An arginine in a loop just beyond a short helix marked the site studied on the target, a GIY-YIG nuclease family protein from Pseudomonadota. The starting binder was a 63-residue minibinder with three helices. All structures were models, and every effect on binding was calculated rather than measured in an experiment.

Target sequence: MFEPDWVKNTQGGWLPLEAADLSNVTTEGVYLIWHGAYSLQDARGQNQTQLGRWVRVGQGIVKSRLEAHRLDPAILAYRRGDLYVTWAAVQAAHRDGVERYLGELLKPLVAERFPQAQPIPVRLPSAA

Starting binder sequence: MDKEERKLYAEFMRILNKMGKKAEAQAIEENFDFIVNTMPPKERKKDMKKSVKLLKKAYKKAQ

Predicted complex (target, then binder):
Amino acid sequence: MFEPDWVKNTQGGWLPLEAADLSNVTTEGVYLIWHGAYSLQDARGQNQTQLGRWVRVGQGIVKSRLEAHRLDPAILAYRRGDLYVTWAAVQAAHRDGVERYLGELLKPLVAERFPQAQPIPVRLPSAA
Amino acid sequence: MDKEERKLYAEFMRILNKMGKKAEAQAIEENFDFIVNTMPPKERKKDMKKSVKLLKKAYKKAQ
């Protein structure tokens, strides 16, 4: 199973979509957007609720895609606490398969169509 | 929800519908229990204010 190098902040946690510094991001690959229990856990220093929801799976030029998503009303509709984001470099030939795999597995709230490519299994991002 | 939070929720839903996001508005109504149970009331109100602000910004940009 492929293990993408999912981006984290300097403390091993996740970056908020609204505030992440994208100015030096040149990554081309896949990205994930979600909300939920991670931000509640940080606020309370306590676990355990897995009430977060995957909001979007996508691919492409990560900076450009995430900047557009910051003001996307379809994504903002599902805001529940901060939206968090991660991304990883994925070779162009594998992006459709990785996106398909993640889309079918995670069933994000904002989904248009998944590519028709053969799914390529990847390890999900994990909290620090 | 208190009176202010109900007003914020109504404004958010109004803007979504004006932007043609009826399916999203429907999904939010169908998931009402999730919305109210996600975070404590004070944090929920603060979060809804941010959501309305961002959605208004998106609406103005689309004009």

That arginine, target R79, formed a salt bridge with binder D47 and a hydrogen bond with binder S51. Nearby, the binder's nonpolar side chains covered target L71, P73, L76 and A77. Each candidate was made from, and compared with, the best design up to that point, termed the parent.

L54→I with L55→M left the binder a much weaker one in prediction. Both leucines, in helix 3, had rested against target L76, and L55 also met P73. The candidate could not be placed reliably on the target. Isoleucine branches closer to the backbone and methionine is more flexible, so either may have fitted this nonpolar patch less well. The starting design remained the parent.

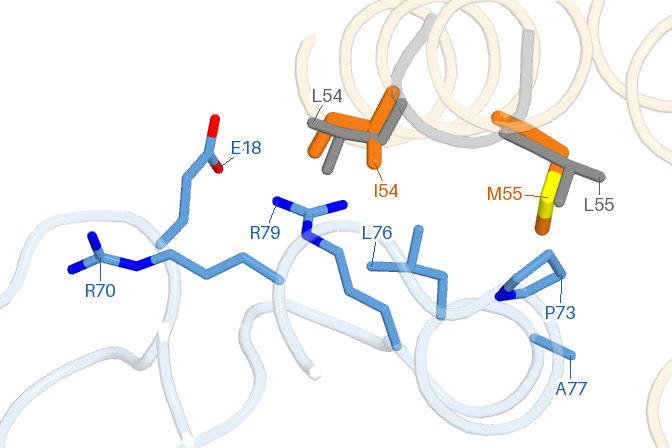
L54→I and L55→M near target P73, L76 and R79, with old side chains in gray, new ones in orange and target residues in blue. Dashes in these pictures mark polar contacts in a single prediction; the text counts only contacts that most of the models share.

When A23→K and I28→L were made, the binder was predicted to bind far better. Both lay in helix 2. Position 23 had no persistent target contact before or after, and L28 only grazed target A77, against which I28 had packed. Elsewhere, binder F12 gained target L76, L16 lost A77, and E24 moved from A77 and Y78 to P73 and A74. The benefit may have come from this reseating along the target helix, although neither mutation could be credited alone. Both were carried forward.

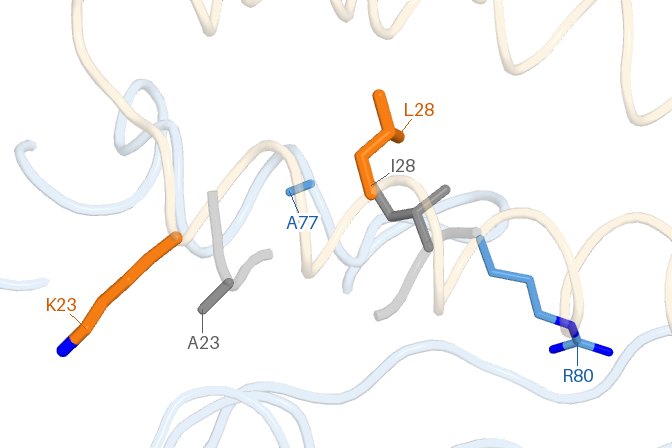
I28→L and A23→K, shown with target A77 and R80.

When the binder took on M19→I, the result was a large predicted loss of binding. This helix 1 position touched target P73 with either side chain. However, binder F12 and L55 lost target L76 and E24 lost P73, while T38 gained target L40 and K61 gained L71. The shorter, branched isoleucine may have shifted the binder and loosened its coverage of the target helix. M19 was retained.

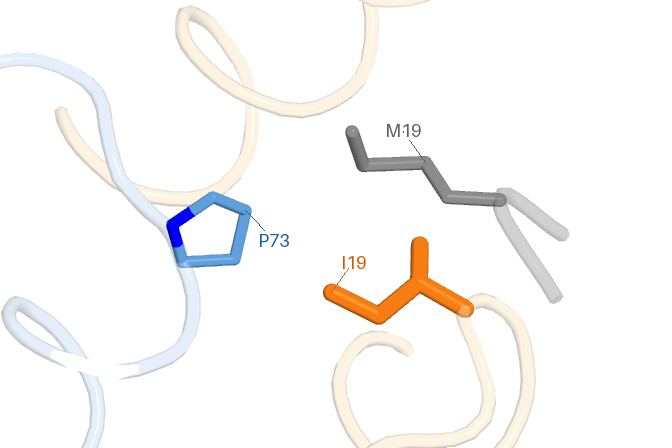
M19→I beside target P73.

Against the target, the D47→G, K57→A variant performed far worse than the parent in the calculations. In helix 3, D47 had held target R79 through a salt bridge and a backbone hydrogen bond, and had also bonded to the backbone of G81. K57 had lain against target L71. No dependable complex was obtained. Glycine removes the carboxylate and destabilizes helices, making it a plausible cause, but the shortening at position 57 may also have contributed. The pair was discarded.

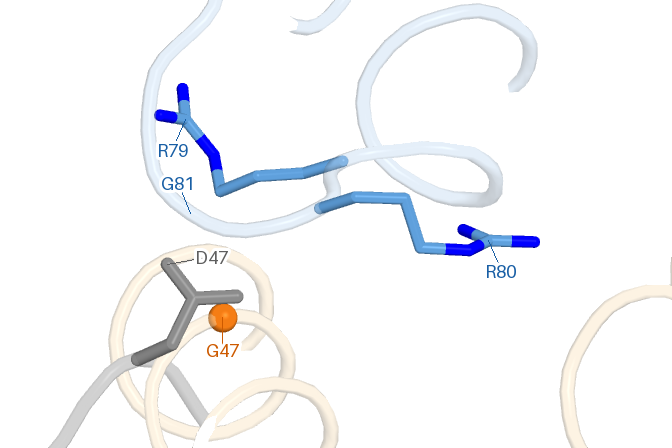
D47→G with target R79, R80 and G81.

With T38→Y and M39→H swapped in, the binder ended up much weaker in prediction. Binder T38, at the end of helix 2, had touched target Q50 and hydrogen-bonded to R80, while M39, in the following loop, had packed against target Y38 and R80. The new tyrosine met only target Y38, and the histidine only N47. Binder N31 also lost its hydrogen bonds to the backbone of target A77 and R79. The rings apparently drew this corner away from R80, and neither was kept.

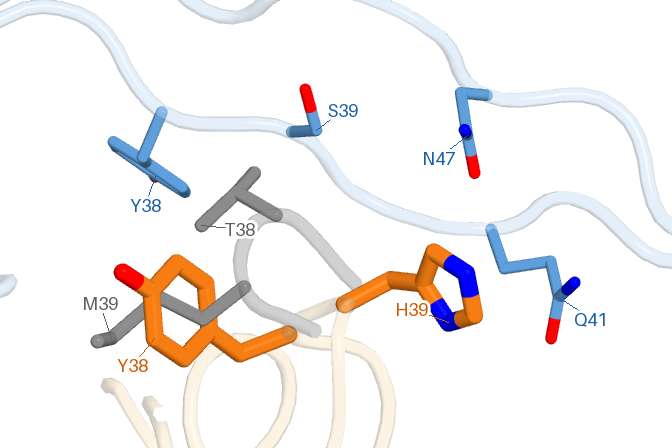
T38→Y and M39→H near target Y38, S39, Q41 and N47, with the old binder overlaid on the new pose.

When E24→M was applied, predicted binding went down sharply. In helix 2, the glutamate had packed against target P73 and A74, whereas the methionine met A74 and A77. Binder K61 gained target L71, but F12 lost L76, A27 lost Y78, and N31 lost its hydrogen bond to the A77 backbone. Although methionine might seem suited to such nonpolar neighbors, glutamate evidently supported a better overall fit. The parent was unchanged.

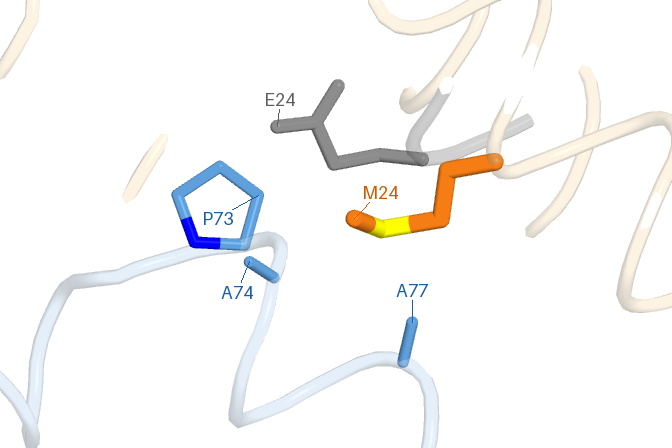
E24→M beside target P73, A74 and A77.

A25→E left the binder a stronger one in prediction. Neither side chain at this helix 2 position made lasting contact with the target, and the only interface change was that binder M39 lost target Y38. The contacts therefore did not explain the gain. An acid near the start of a helix can stabilize it, which offered one possible reason. This candidate became the parent.

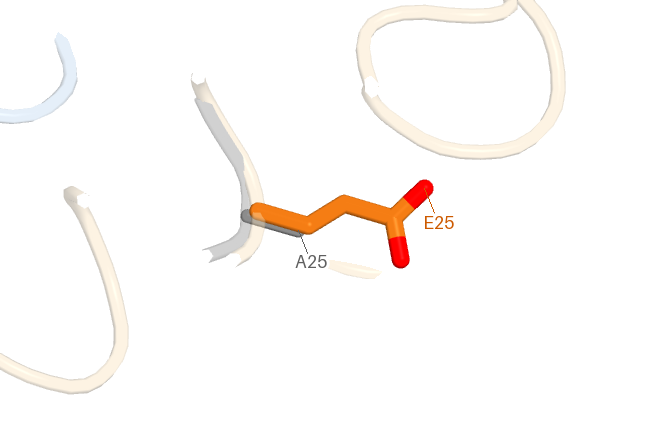
A25→E, with no target residue close enough to be drawn.

When N31→E and D47→K were made, the binder was expected to bind far worse. N31, in helix 2, had hydrogen-bonded to target R53 and to the backbone of A77 and R79, while packing against A77 and Y78. D47 had engaged target R79 and G81. The candidate had no trustworthy binding position. Glutamate cannot donate hydrogen bonds as asparagine does, and lysine would bring a positive charge up against R79, so either could have been responsible. Both were rejected.

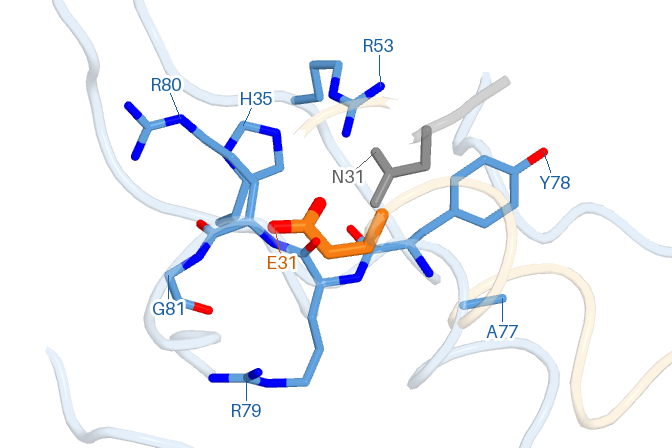
N31→E near target R53, A77, Y78 and R79, with the variant overlaid on the earlier design's pose.

Giving the binder E24→G and M39→E resulted in a steep fall in computed binding. E24 had covered target P73 and A74, and M39 had lain against R80. The resulting complex was too uncertain to assign contacts. Glutamate at position 39 could in principle have paired with R80, but any such benefit did not rescue a candidate that had also lost its side chain at position 24. The parent stood.

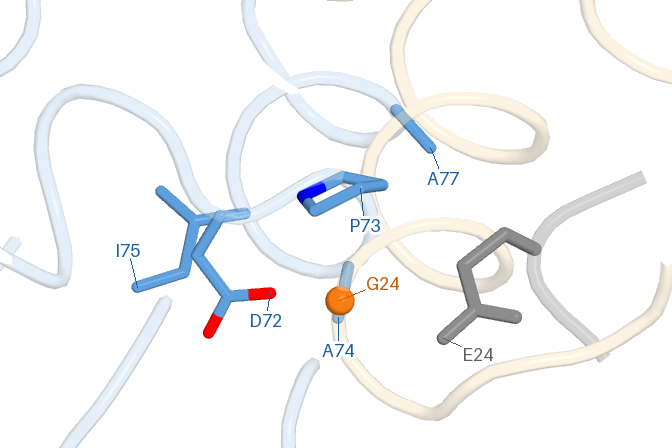
E24→G near target P73, A74 and A77, with the variant overlaid on the earlier design's pose.

The E24→M, N31→S variant was predicted to perform much worse than the parent. It replaced both the glutamate on target P73 and A74 and the asparagine bonded to R53, A77 and R79, and no reliable arrangement emerged. E24→M alone had been unfavorable in the previous parent but had still given a defined complex. Serine may thus have added to the damage, being too short to reach all of the asparagine's partners. Neither mutation was adopted.

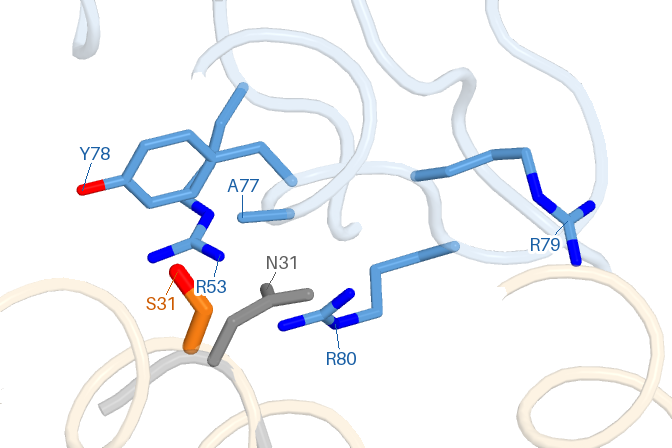
N31→S with target R53, A77, Y78 and R79.

With L28→E and K50→R swapped in, the binder ended up a far weaker predicted binder. L28 had only brushed target A77. K50, in helix 3, had formed a salt bridge with target D82 while lying against the like-charged R79. The model did not settle on a binding mode. Arginine preserved the charge but may have crowded R79, and glutamate may have disturbed nonpolar packing around position 28. The pair was dropped.

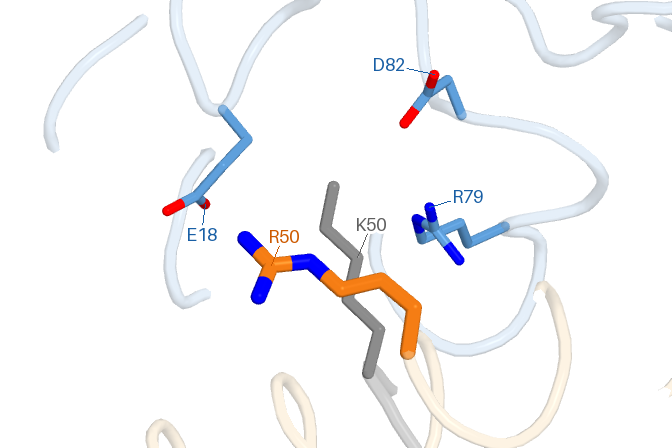
K50→R near target E18, R79 and D82.

When F32→M and M48→A were applied, computed binding went up. Neither position, in helices 2 and 3 respectively, held a stable target contact before or after. Elsewhere, binder E30 gained a salt bridge with target R53. The smaller side chains may have let the helices settle differently, but the effect was indirect and could not be assigned to either one. Both mutations entered the parent.

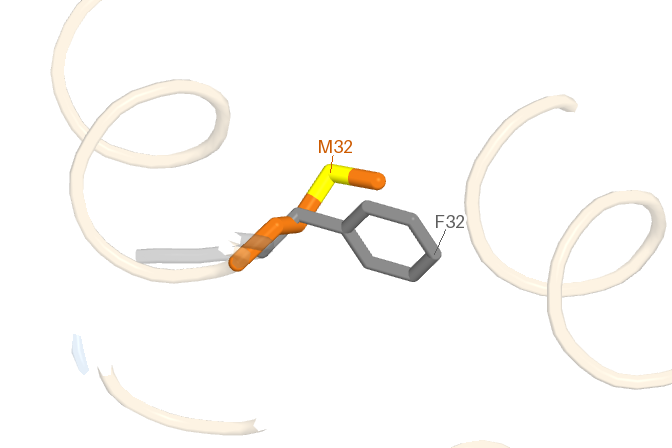
F32→M, with no target residue near enough to appear.

N31→F with K50→W left the binder much weaker by prediction. The mutations removed the side chain that hydrogen-bonded to target R53 and the A77 and R79 backbone, along with the one that paired with D82. No credible complex was found. Bulky aromatic rings probably suited these polar surroundings poorly, although their separate effects were unknown. The parent was retained.

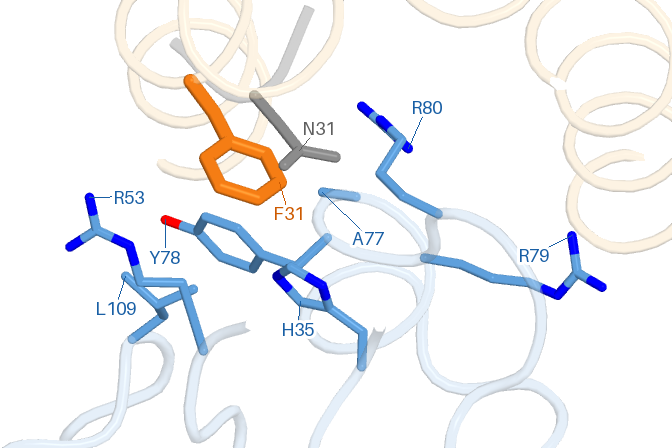
N31→F near target R53, A77, Y78 and R79.

When N31→R and P40→Y were made, the binder was predicted to bind far worse. N31 had supplied the same hydrogen bonds, and P40, in the loop before helix 3, had rested on target Y38 and L40. The candidate's placement was again uncertain. Arginine is much longer than asparagine and would bring positive charge near R53, while losing proline may have loosened the loop. Neither change was carried forward.

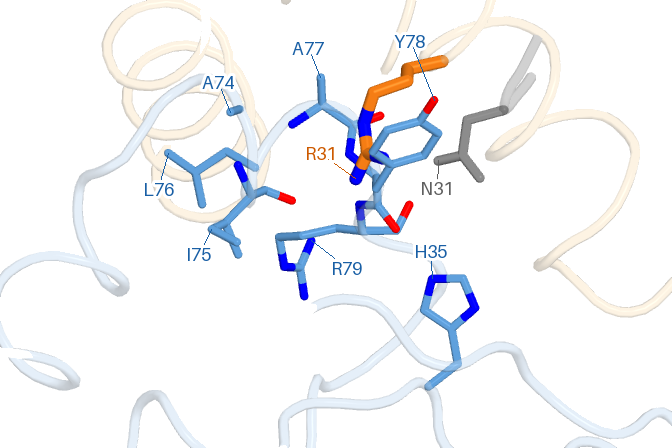
N31→R near target H35, A77, Y78 and R79, with the variant overlaid on the earlier design's pose.

When the binder took on L28→Q and F34→Q, the result was a marked loss of modelled binding. L28 had been at the fringe of target A77, whereas F34, also in helix 2, had packed against H35, R53 and R80. No well-defined complex resulted. An aromatic face can pack against histidine and arginine in a way glutamine cannot match, although a polar residue at position 28 may also have weakened the binder's fold. Both were set aside.

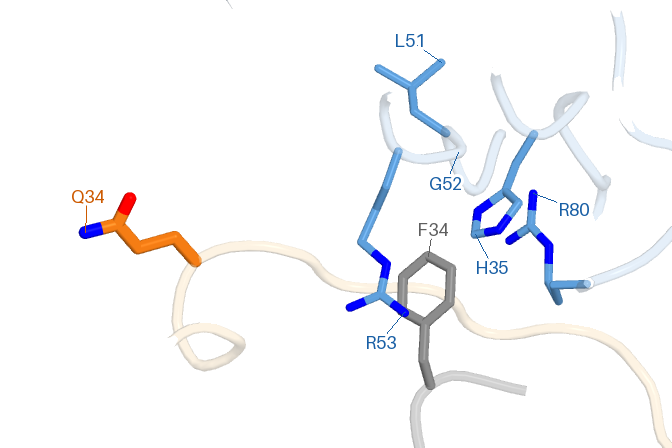
F34→Q near target H35, R53 and R80, with the variant overlaid on the earlier design's pose.

Against the target, the E30→N variant performed on par with the parent in prediction. This helix 2 position gave up its salt bridge with target R53 and only skimmed Y78. Binder N31 lost its hydrogen bonds to R53 and the A77 backbone, and D47 came near the like-charged target D82. The contacts did not explain this tolerance, but the result suggested that the salt bridge was dispensable. The parent was kept.

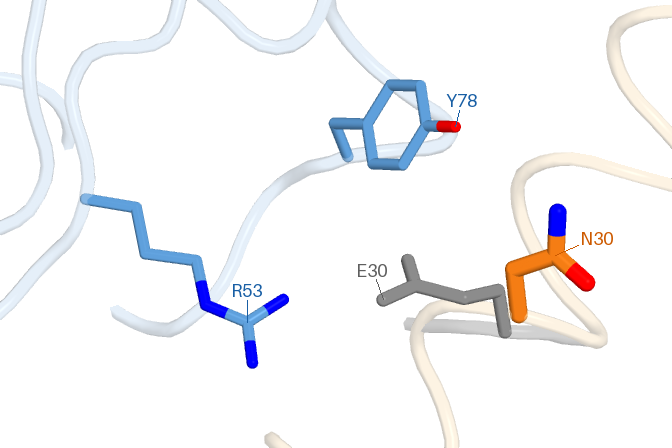
E30→N with target R53 and Y78.

The best design overall carried A23→K, A25→E, I28→L, F32→M and M48→A. Its interface was modelled with confidence, and it was predicted to bind far better than the starting design.

Final binder sequence: MDKEERKLYAEFMRILNKMGKKKEEQALEENMDFIVNTMPPKERKKDAKKSVKLLKKAYKKAQ

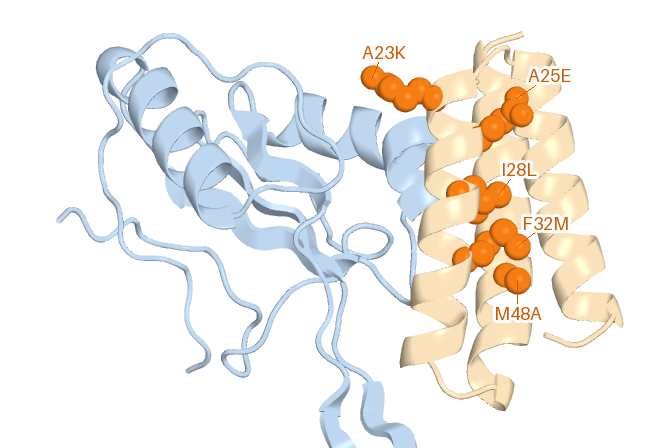
The final complex, with the target in pale blue, the binder in pale orange and side chains that differ from the start as orange spheres.

Overall, the predictions favored nonpolar coverage of target P73, L76 and A77 by binder F12, M19, L54 and L55, with glutamate at position 24 against P73 and A74. Around the target's loop, they favored an acid at 47 for R79, lysine at 50 for D82, and a compact amide at 31 for R53 and the A77 and R79 backbone. An aromatic ring at 34 met target H35, R53 and R80, with T38 and M39 also engaging R80. The preferences for M19 and E24 rested on single mutations, whereas the others came from paired mutations or contacts alone and were less certain.

The changes to avoid, according to the predictions, were isoleucine at 19, methionine at 24 and, more tentatively, polar residues at 28, rings at 38 and 39, and removal of the side chains bonded to the target's loop. Position 30 tolerated a neutral amide. The predicted gains came from preserving the main contacts and adjusting positions that touched the target little or not at all.